A minibinder against the viral A-type inclusion protein from Reichenbachiella

The starting design is an 85-residue helical minibinder that lays its second and third helices across a methionine-rich surface of its target, the viral A-type inclusion protein from Reichenbachiella. All structures and outcomes here are computed predictions, not measurements.

Target sequence: MINRINNVLISGLIALTVVACNSEKKEQQALFDEVMLVHDEVMPKMGNLRALASELSQKADSLALDSLTDSSEEINEMRSLSKKLKDANEGMMEWMRKFEQVKEGTPHGEVIQYLKEQRESIQKVRDDMINSKNEAEKYLLENN

Starting binder sequence: MTVEELKAFLKDVEDNVEELEKAAARYGFRLWNALYNIIKADKTPEAKKALKEFDAEFAEAFYENANLKEYAAIVRKYLDKYLAQ

Folding the sequences together gives this model.
Amino acid sequence: MINRINNVLISGLIALTVVACNSEKKEQQALFDEVMLVHDEVMPKMGNLRALASELSQKADSLALDSLTDSSEEINEMRSLSKKLKDANEGMMEWMRKFEQVKEGTPHGEVIQYLKEQRESIQKVRDDMINSKNEAEKYLLENN
Amino acid sequence: MTVEELKAFLKDVEDNVEELEKAAARYGFRLWNALYNIIKADKTPEAKKALKEFDAEFAEAFYENANLKEYAAIVRKYLDKYLAQ
């Protein structure tokens, strides 16, 4: 009888611990999914950013070969836009290089804090990618 | 098929393409990240060289909008090379 009572109490404590761990894992998973949603939305745009950067660099290089016109402001603007696009793409690569899955056993609060930091970081990467893309597209629309 | 049915079908195809692109991005990143960290943890000169080569090739695949088949092929290539050392 005493062994049965101890086993019920131990099993009850184990069940409560499992429920608390499952709740923490669900919170961690939800935040991880938020981070990955941002990544997944913008990573496929990396090719478009490279194409825009290449187009702007090619236009700047072609204009620089025109010895009859001083176009230094236009050239500098196109090269600046191209650099912003390239820097945004590199920002995604650096984010991916630094991103690590949190080790098993890391305290819940540390996991949540890490994932919140990664959410802010990937949102900045997204903003840099979207803003550089929009700036470049606006420039090309207005100057073609 | 009517014009309205075609518009609806086209929208459905466009939405499915977007979801497939997101899934490919997720799997591509997870495949790359797993092998990247395995090799990075090794610390030997051979592994450091392999890491640079892997990172350069996979980064190019990201920049070229490679598909999931291409991502998997790159991971297979460098995993096989790493295990052969």

At the centre, binder Phe29 sits among target Met36, His39, Trp95, Met96 and Phe99, while binder Phe62 lies on target Met43, Met46, Met93 and Met96. Around them, salt bridges join binder Arg26 to target Asp40, binder Asp55 to target Arg97, and binder Glu60 and Glu64 to target Arg50. Every swap is made in the binder, on the running best, which is initially this design.

The first mutant changes Asn65 to Ile, in a loop where the asparagine hydrogen bonds to the backbone of target Gly47. With this swap, recognition of the target is predicted to deteriorate, so Asn65 stays. The isoleucine rests on target Met43 and Pro44, while binder Phe62 and Tyr63 lose some packing. A bulky, branched side chain in this loop may unsettle its neighbours.

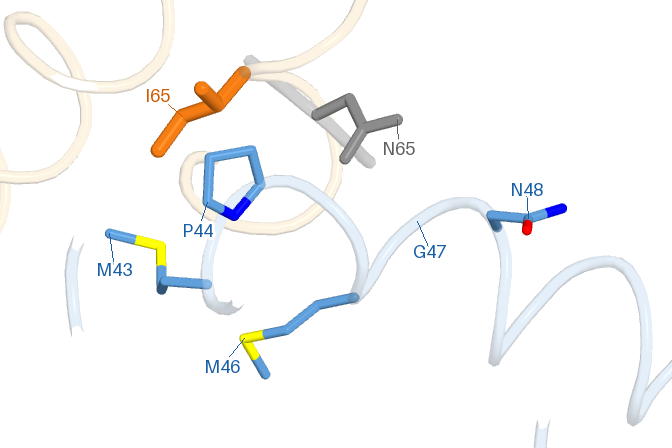
Asn65 to Ile, with the old side chain gray, the new one orange, and target residues including Met43, Pro44 and Gly47 blue. Each close-up shows one of several predicted models, with close polar atoms joined by dashes; some don't hold up in repeat predictions, and the text doesn't count them.

Glu60 to Pro replaces a third-helix residue that pairs with target Arg50. Predicted affinity is essentially unchanged, and the swap is not kept. Proline makes no lasting contact with the target, which suggests that this salt bridge is dispensable.

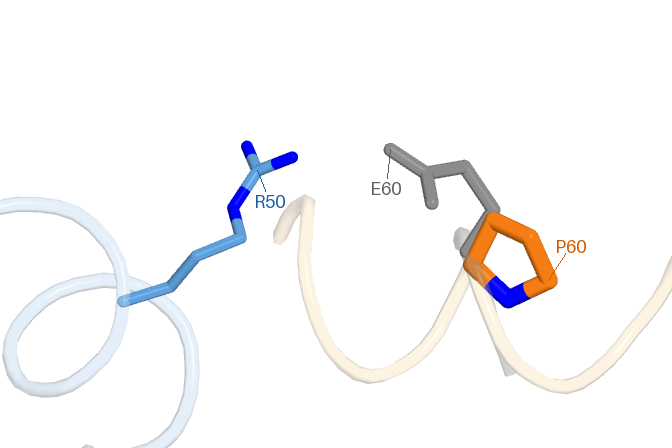
Glu60 to Pro beside target Arg50.

Asn37 to His alters a second-helix residue that only grazes target Phe99 and Glu100. Relative to the running best, the modelled interaction is stronger, and His37 is carried forward. The histidine hydrogen bonds to the backbone of target Arg97 and Phe99 and leans on target Glu100, while binder Arg26 gains a salt bridge to target Asp33. The ring probably reaches backbone groups exposed at the end of the target helix more readily than asparagine does.

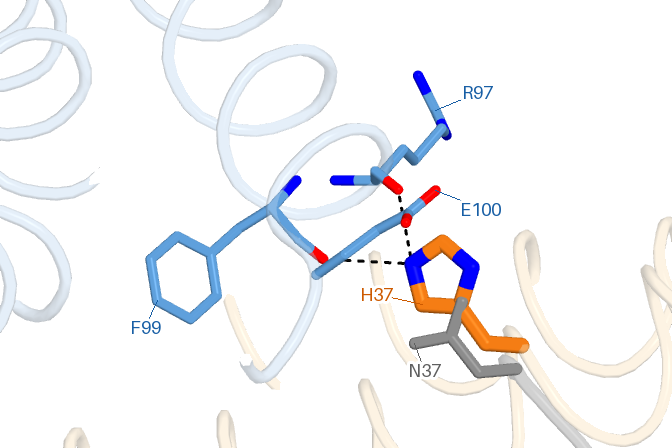
Asn37 to His with target Arg97, Phe99 and Glu100.

The next mutant combines Arg26 to Lys with Asp55 to Asn. The arginine pairs with target Asp33 and Asp40 and lies along target Met36, and the aspartate pairs with target Arg97. Together the swaps are predicted to hinder binding severely, and both are dropped. The salt bridges at both positions vanish, leaving the lysine against target Asp40, and binder Tyr36 and His37 also let go of target Arg97. Lost charge pairing is a likely cause, though this mutant cannot separate the swaps.

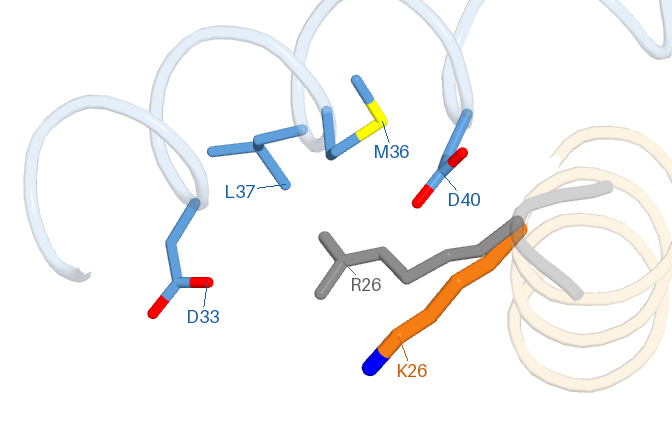
Arg26 to Lys with target Asp33, Met36 and Asp40.

Asp55 to Glu lengthens the acid that pairs with target Arg97. With it in place, computed binding stays about level, and Asp55 remains. Glutamate preserves the salt bridge and adds some packing against the same arginine, so charge seems to matter more here than length.

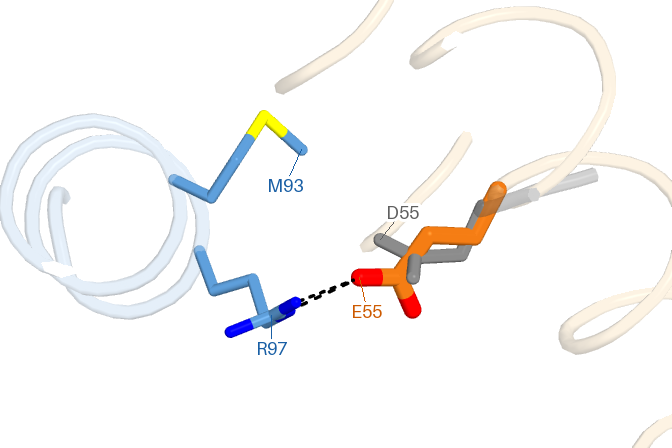
Asp55 to Glu with target Met93 and Arg97.

Arg30 to Leu replaces a second-helix residue in only glancing contact with target Phe32. The mutant is predicted to be a better binder and becomes the running best. Leucine settles against target Phe32, Met36 and Gln101, with a backbone hydrogen bond to that glutamine, which binder Asn33 now bonds to as well. An uncharged, hydrophobic side chain may suit this partly greasy patch and let the target loop draw close.

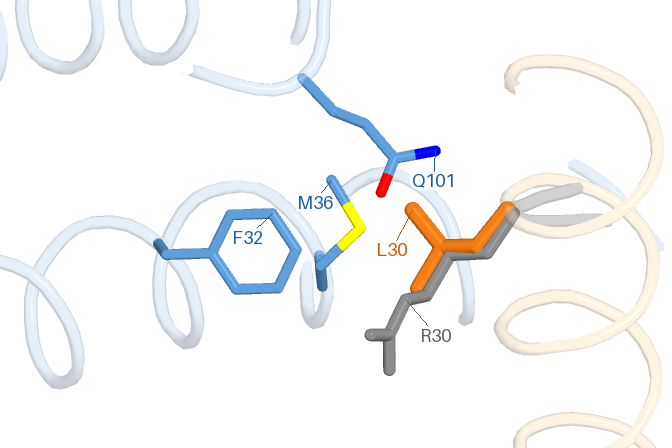
Arg30 to Leu with target Phe32, Met36 and Gln101.

Leu30 to Ala comes together with His37 to Tyr. The leucine touches target Phe32, Met36 and Gln101, and the histidine bonds to the backbone of target Arg97 and Phe99. Should both swaps be made, recognition is expected to deteriorate, so neither is kept. Alanine has no stable contact, and binder Asn33 loses its bonds to target Met96 and Gln101. Tyrosine keeps the bond to target Arg97 but only rests against target Phe99 and Glu100. Either swap could loosen the hold on the target loop.

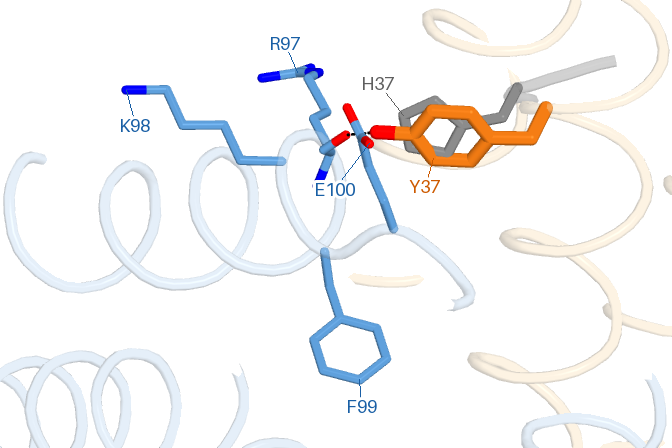
His37 to Tyr with target Arg97, Phe99 and Glu100.

Leu30 to Ile moves the branch point of the side chain lying on target Phe32, Met36 and Gln101. Predicted affinity is about the same, and Leu30 stays. Isoleucine gives up that packing but retains the backbone hydrogen bond to target Gln101, so the exact fit of leucine appears inessential.

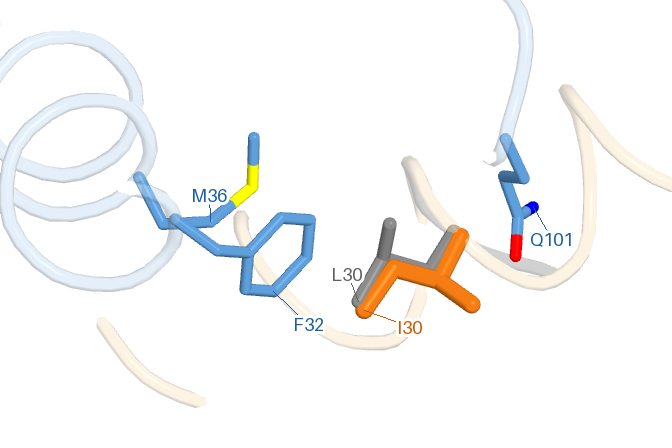
Leu30 to Ile with target Phe32, Met36 and Gln101.

Tyr63 to Phe removes the hydroxyl from a third-helix ring set against target Met46, Arg50 and Asn89. The modelled interaction is neither clearly stronger nor weaker, so Tyr63 is retained. Phenylalanine touches the same residues, implying that the hydroxyl adds little.

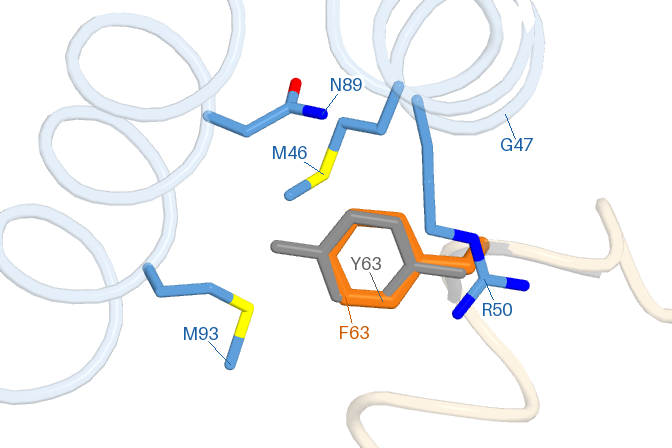
Tyr63 to Phe with target Met46, Arg50 and Asn89.

Phe29 to Val shrinks the residue nestled among target Met36, His39, Trp95, Met96 and Phe99. For this binder, the swap is predicted to hinder binding, and it is set aside. Valine reaches only target His39 and Met96, probably leaving much of this hydrophobic pocket unfilled.

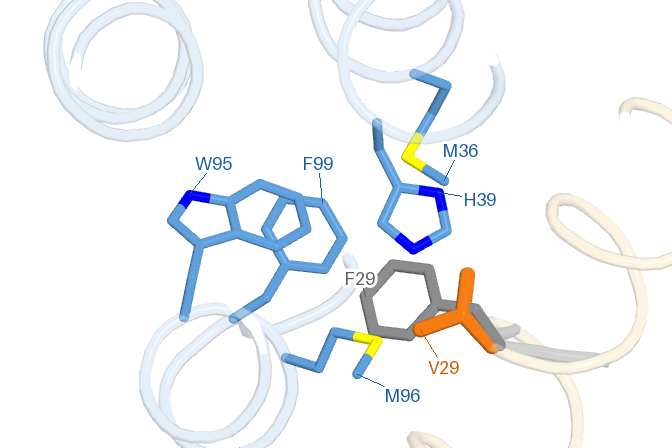
Phe29 to Val with target Met36, His39, Trp95, Met96 and Phe99.

Ala34 to Gln extends a second-helix residue that just brushes target Gln101. Computed binding stays roughly level, and Ala34 remains. The glutamine lies against target Gln101 and hydrogen bonds to it. A polar contact at the rim may gain little over the bonds both groups could make with water.

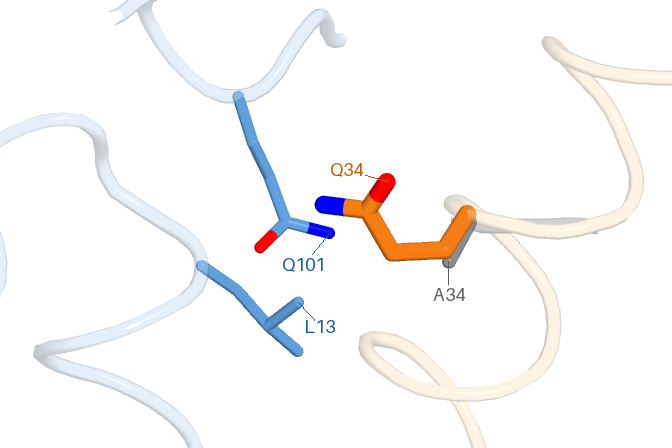
Ala34 to Gln with target Leu13 and Gln101, the old binder overlaid on the new pose.

Tyr36 to Asp is paired with His37 to Val. The tyrosine lies on target Arg97, and the histidine bonds to the backbone of target Arg97 and Phe99. The result is predicted to be a poorer binder than the running best and is not adopted. Neither new residue holds a contact, and binder Asp55 loses its salt bridge to target Arg97. The network around that arginine seems to come apart, though the share of each swap is unknown.

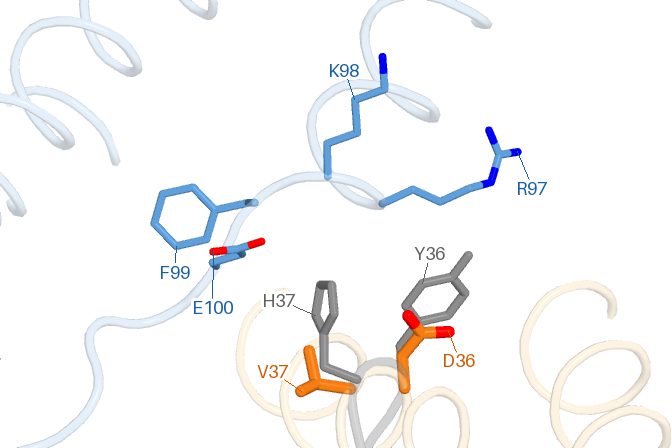
Tyr36 to Asp and His37 to Val with target Arg97, Phe99 and Glu100.

Phe29 to Leu and Leu30 to Lys change both the ring in the pocket lined by target Trp95 and Phe99 and its neighbour on target Phe32, Met36 and Gln101. With both made, recognition is expected to deteriorate sharply, and the running best stands. Binder Leu29 keeps most pocket contacts but misses target Phe99. The lysine only skims target Gln101, which also loses its bond to binder Asn33. An underfilled pocket and a charge beside hydrophobic residues may both contribute.

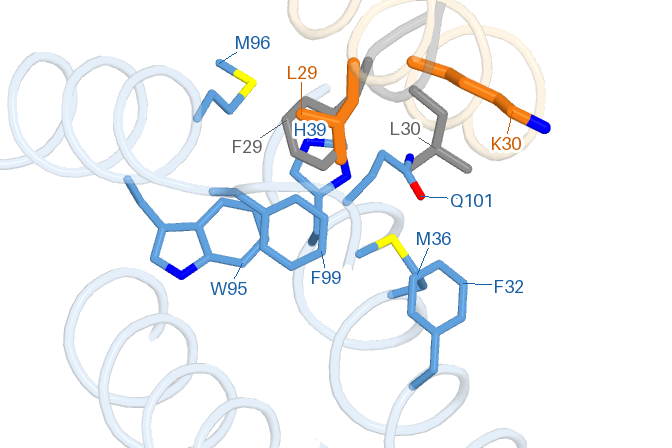
Phe29 to Leu and Leu30 to Lys with target Phe32, Met36, Trp95, Phe99 and Gln101.

Arg26 to Tyr replaces the residue that pairs with target Asp33 and Asp40 and lies along target Met36. Predicted affinity is little changed, so Arg26 stays. Tyrosine covers target Phe32, Met36 and Asp40, with a backbone hydrogen bond to the last. Its packing may make up for the missing salt bridges.

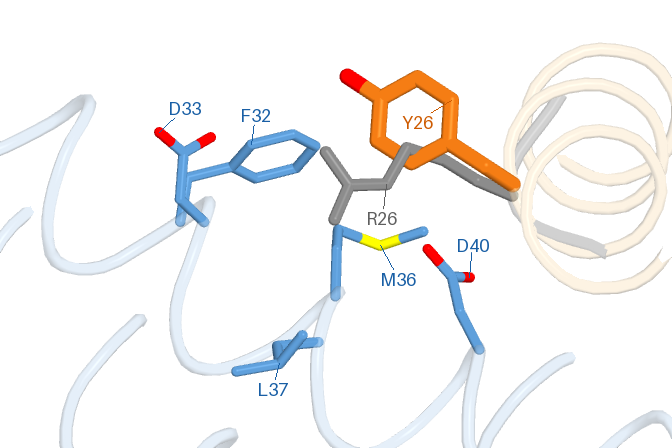
Arg26 to Tyr with target Phe32, Asp33, Met36 and Asp40.

Tyr63 to Met is combined with Asn65 to Gly. The tyrosine touches target Met46, Arg50 and Asn89, and the asparagine now rests on target Pro44. The modelled interaction is about as strong as that of the running best, and neither swap is kept. Methionine meets the same partners as the ring, while glycine has no steady partner. This suggests that binder position 63 need not be aromatic and that position 65 can do without a side chain.

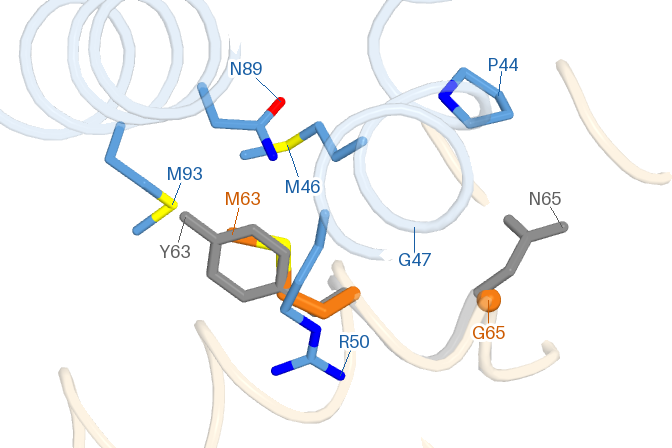
Tyr63 to Met and Asn65 to Gly with target Pro44, Met46, Arg50 and Asn89.

Phe62 to Trp enlarges the ring lying on target Met43, Met93 and Met96. The swap is predicted to be binding-neutral and is not carried forward. Tryptophan contacts the same methionines, whose flexible side chains probably make room without offering anything extra.

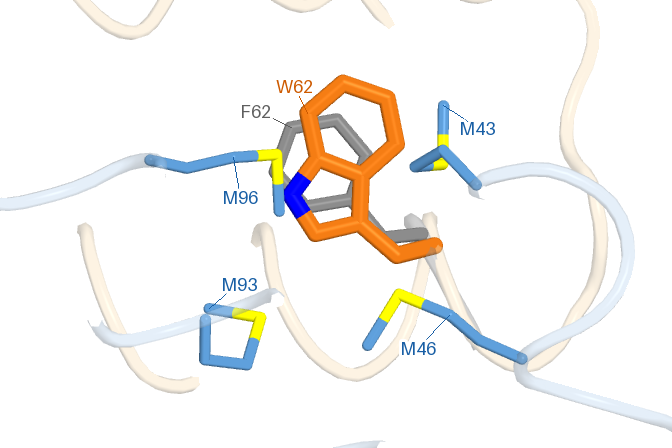
Phe62 to Trp with target Met43, Met46, Met93 and Met96.

Ala23 to Asn comes with Phe62 to Ile. The alanine sits in a loop with no regular target contact, and the phenylalanine lies on target Met43, Met93 and Met96. With both in place, predicted binding rises, and this mutant becomes the running best. The asparagine also stays clear of the target, while isoleucine meets target Met43 and Met46, and binder Ala25 and Tyr71 close in on target Met43. A snugger fit around that methionine is plausible, but an indirect effect of the loop swap cannot be excluded.

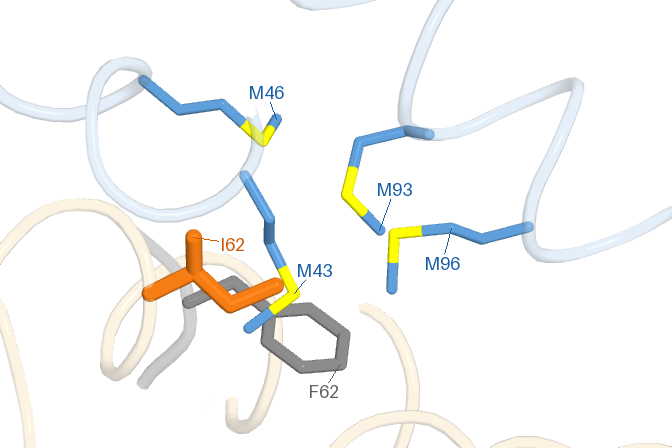
Phe62 to Ile with target Met43, Met46, Met93 and Met96.

Arg26 to Lys is now made alone, again replacing the partner of target Asp33, Met36 and Asp40. Recognition is expected to continue largely unaltered, and Arg26 stays. Lysine loses the salt bridges but touches target Met36 and makes a backbone hydrogen bond to target Asp40. This points to Asp55 to Asn as the likelier cause of the large drop when the two were combined, although the surrounding design has since changed.

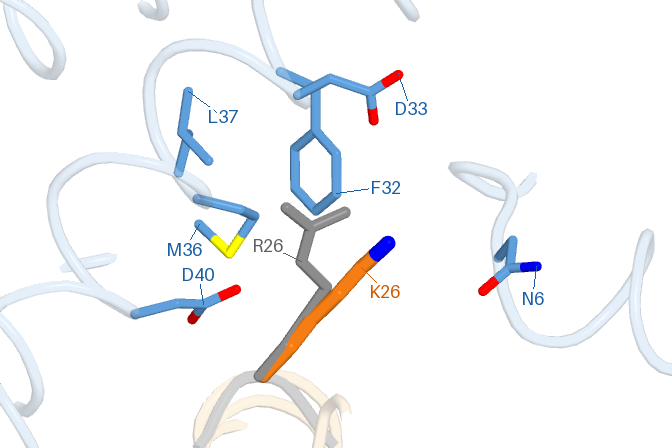
Arg26 to Lys with target Asp33, Met36 and Asp40.

The best design overall carries Ala23 to Asn, Arg30 to Leu, Asn37 to His and Phe62 to Ile. It ranks far above the start in predicted binding, and its interface is modelled with confidence.

Final binder sequence: MTVEELKAFLKDVEDNVEELEKNAARYGFLLWNALYHIIKADKTPEAKKALKEFDAEFAEAIYENANLKEYAAIVRKYLDKYLAQ

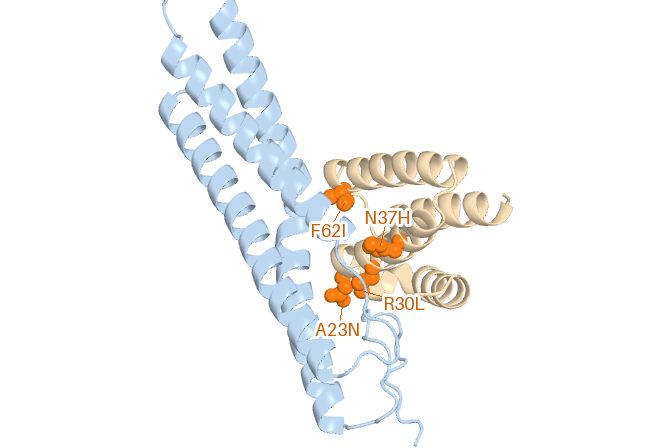
The final complex, with the target pale blue, the binder pale orange, and side chains that differ from the start as orange spheres.

The predictions favor a binder that fills the pocket beside target Trp95 and Phe99 with a large aromatic residue, here Phe29, and holds the adjoining target loop. That hold is best served by histidine at binder position 37 and by leucine or isoleucine at position 30, with binder Asn33 bonding to the loop between them. They also favor surrounding target Arg97, with an acid of either length at binder position 55 and, on less direct evidence, binder Tyr36 alongside.

Over the target's methionines, the predictions favor hydrophobic side chains but allow varied shapes. Binder position 62 takes Phe or Trp about equally, with Ile ranking higher in the company of Asn23, and position 63 accepts Tyr, Phe or Met. Binder position 26 tolerates Arg, Lys or Tyr, and polar contacts from positions 34 and 60 add little. The binder changes to avoid are a small side chain at 29, isoleucine at 65, and combinations that shrink or charge position 30, remove the acid at 55, or strip the rings from 36 and 37.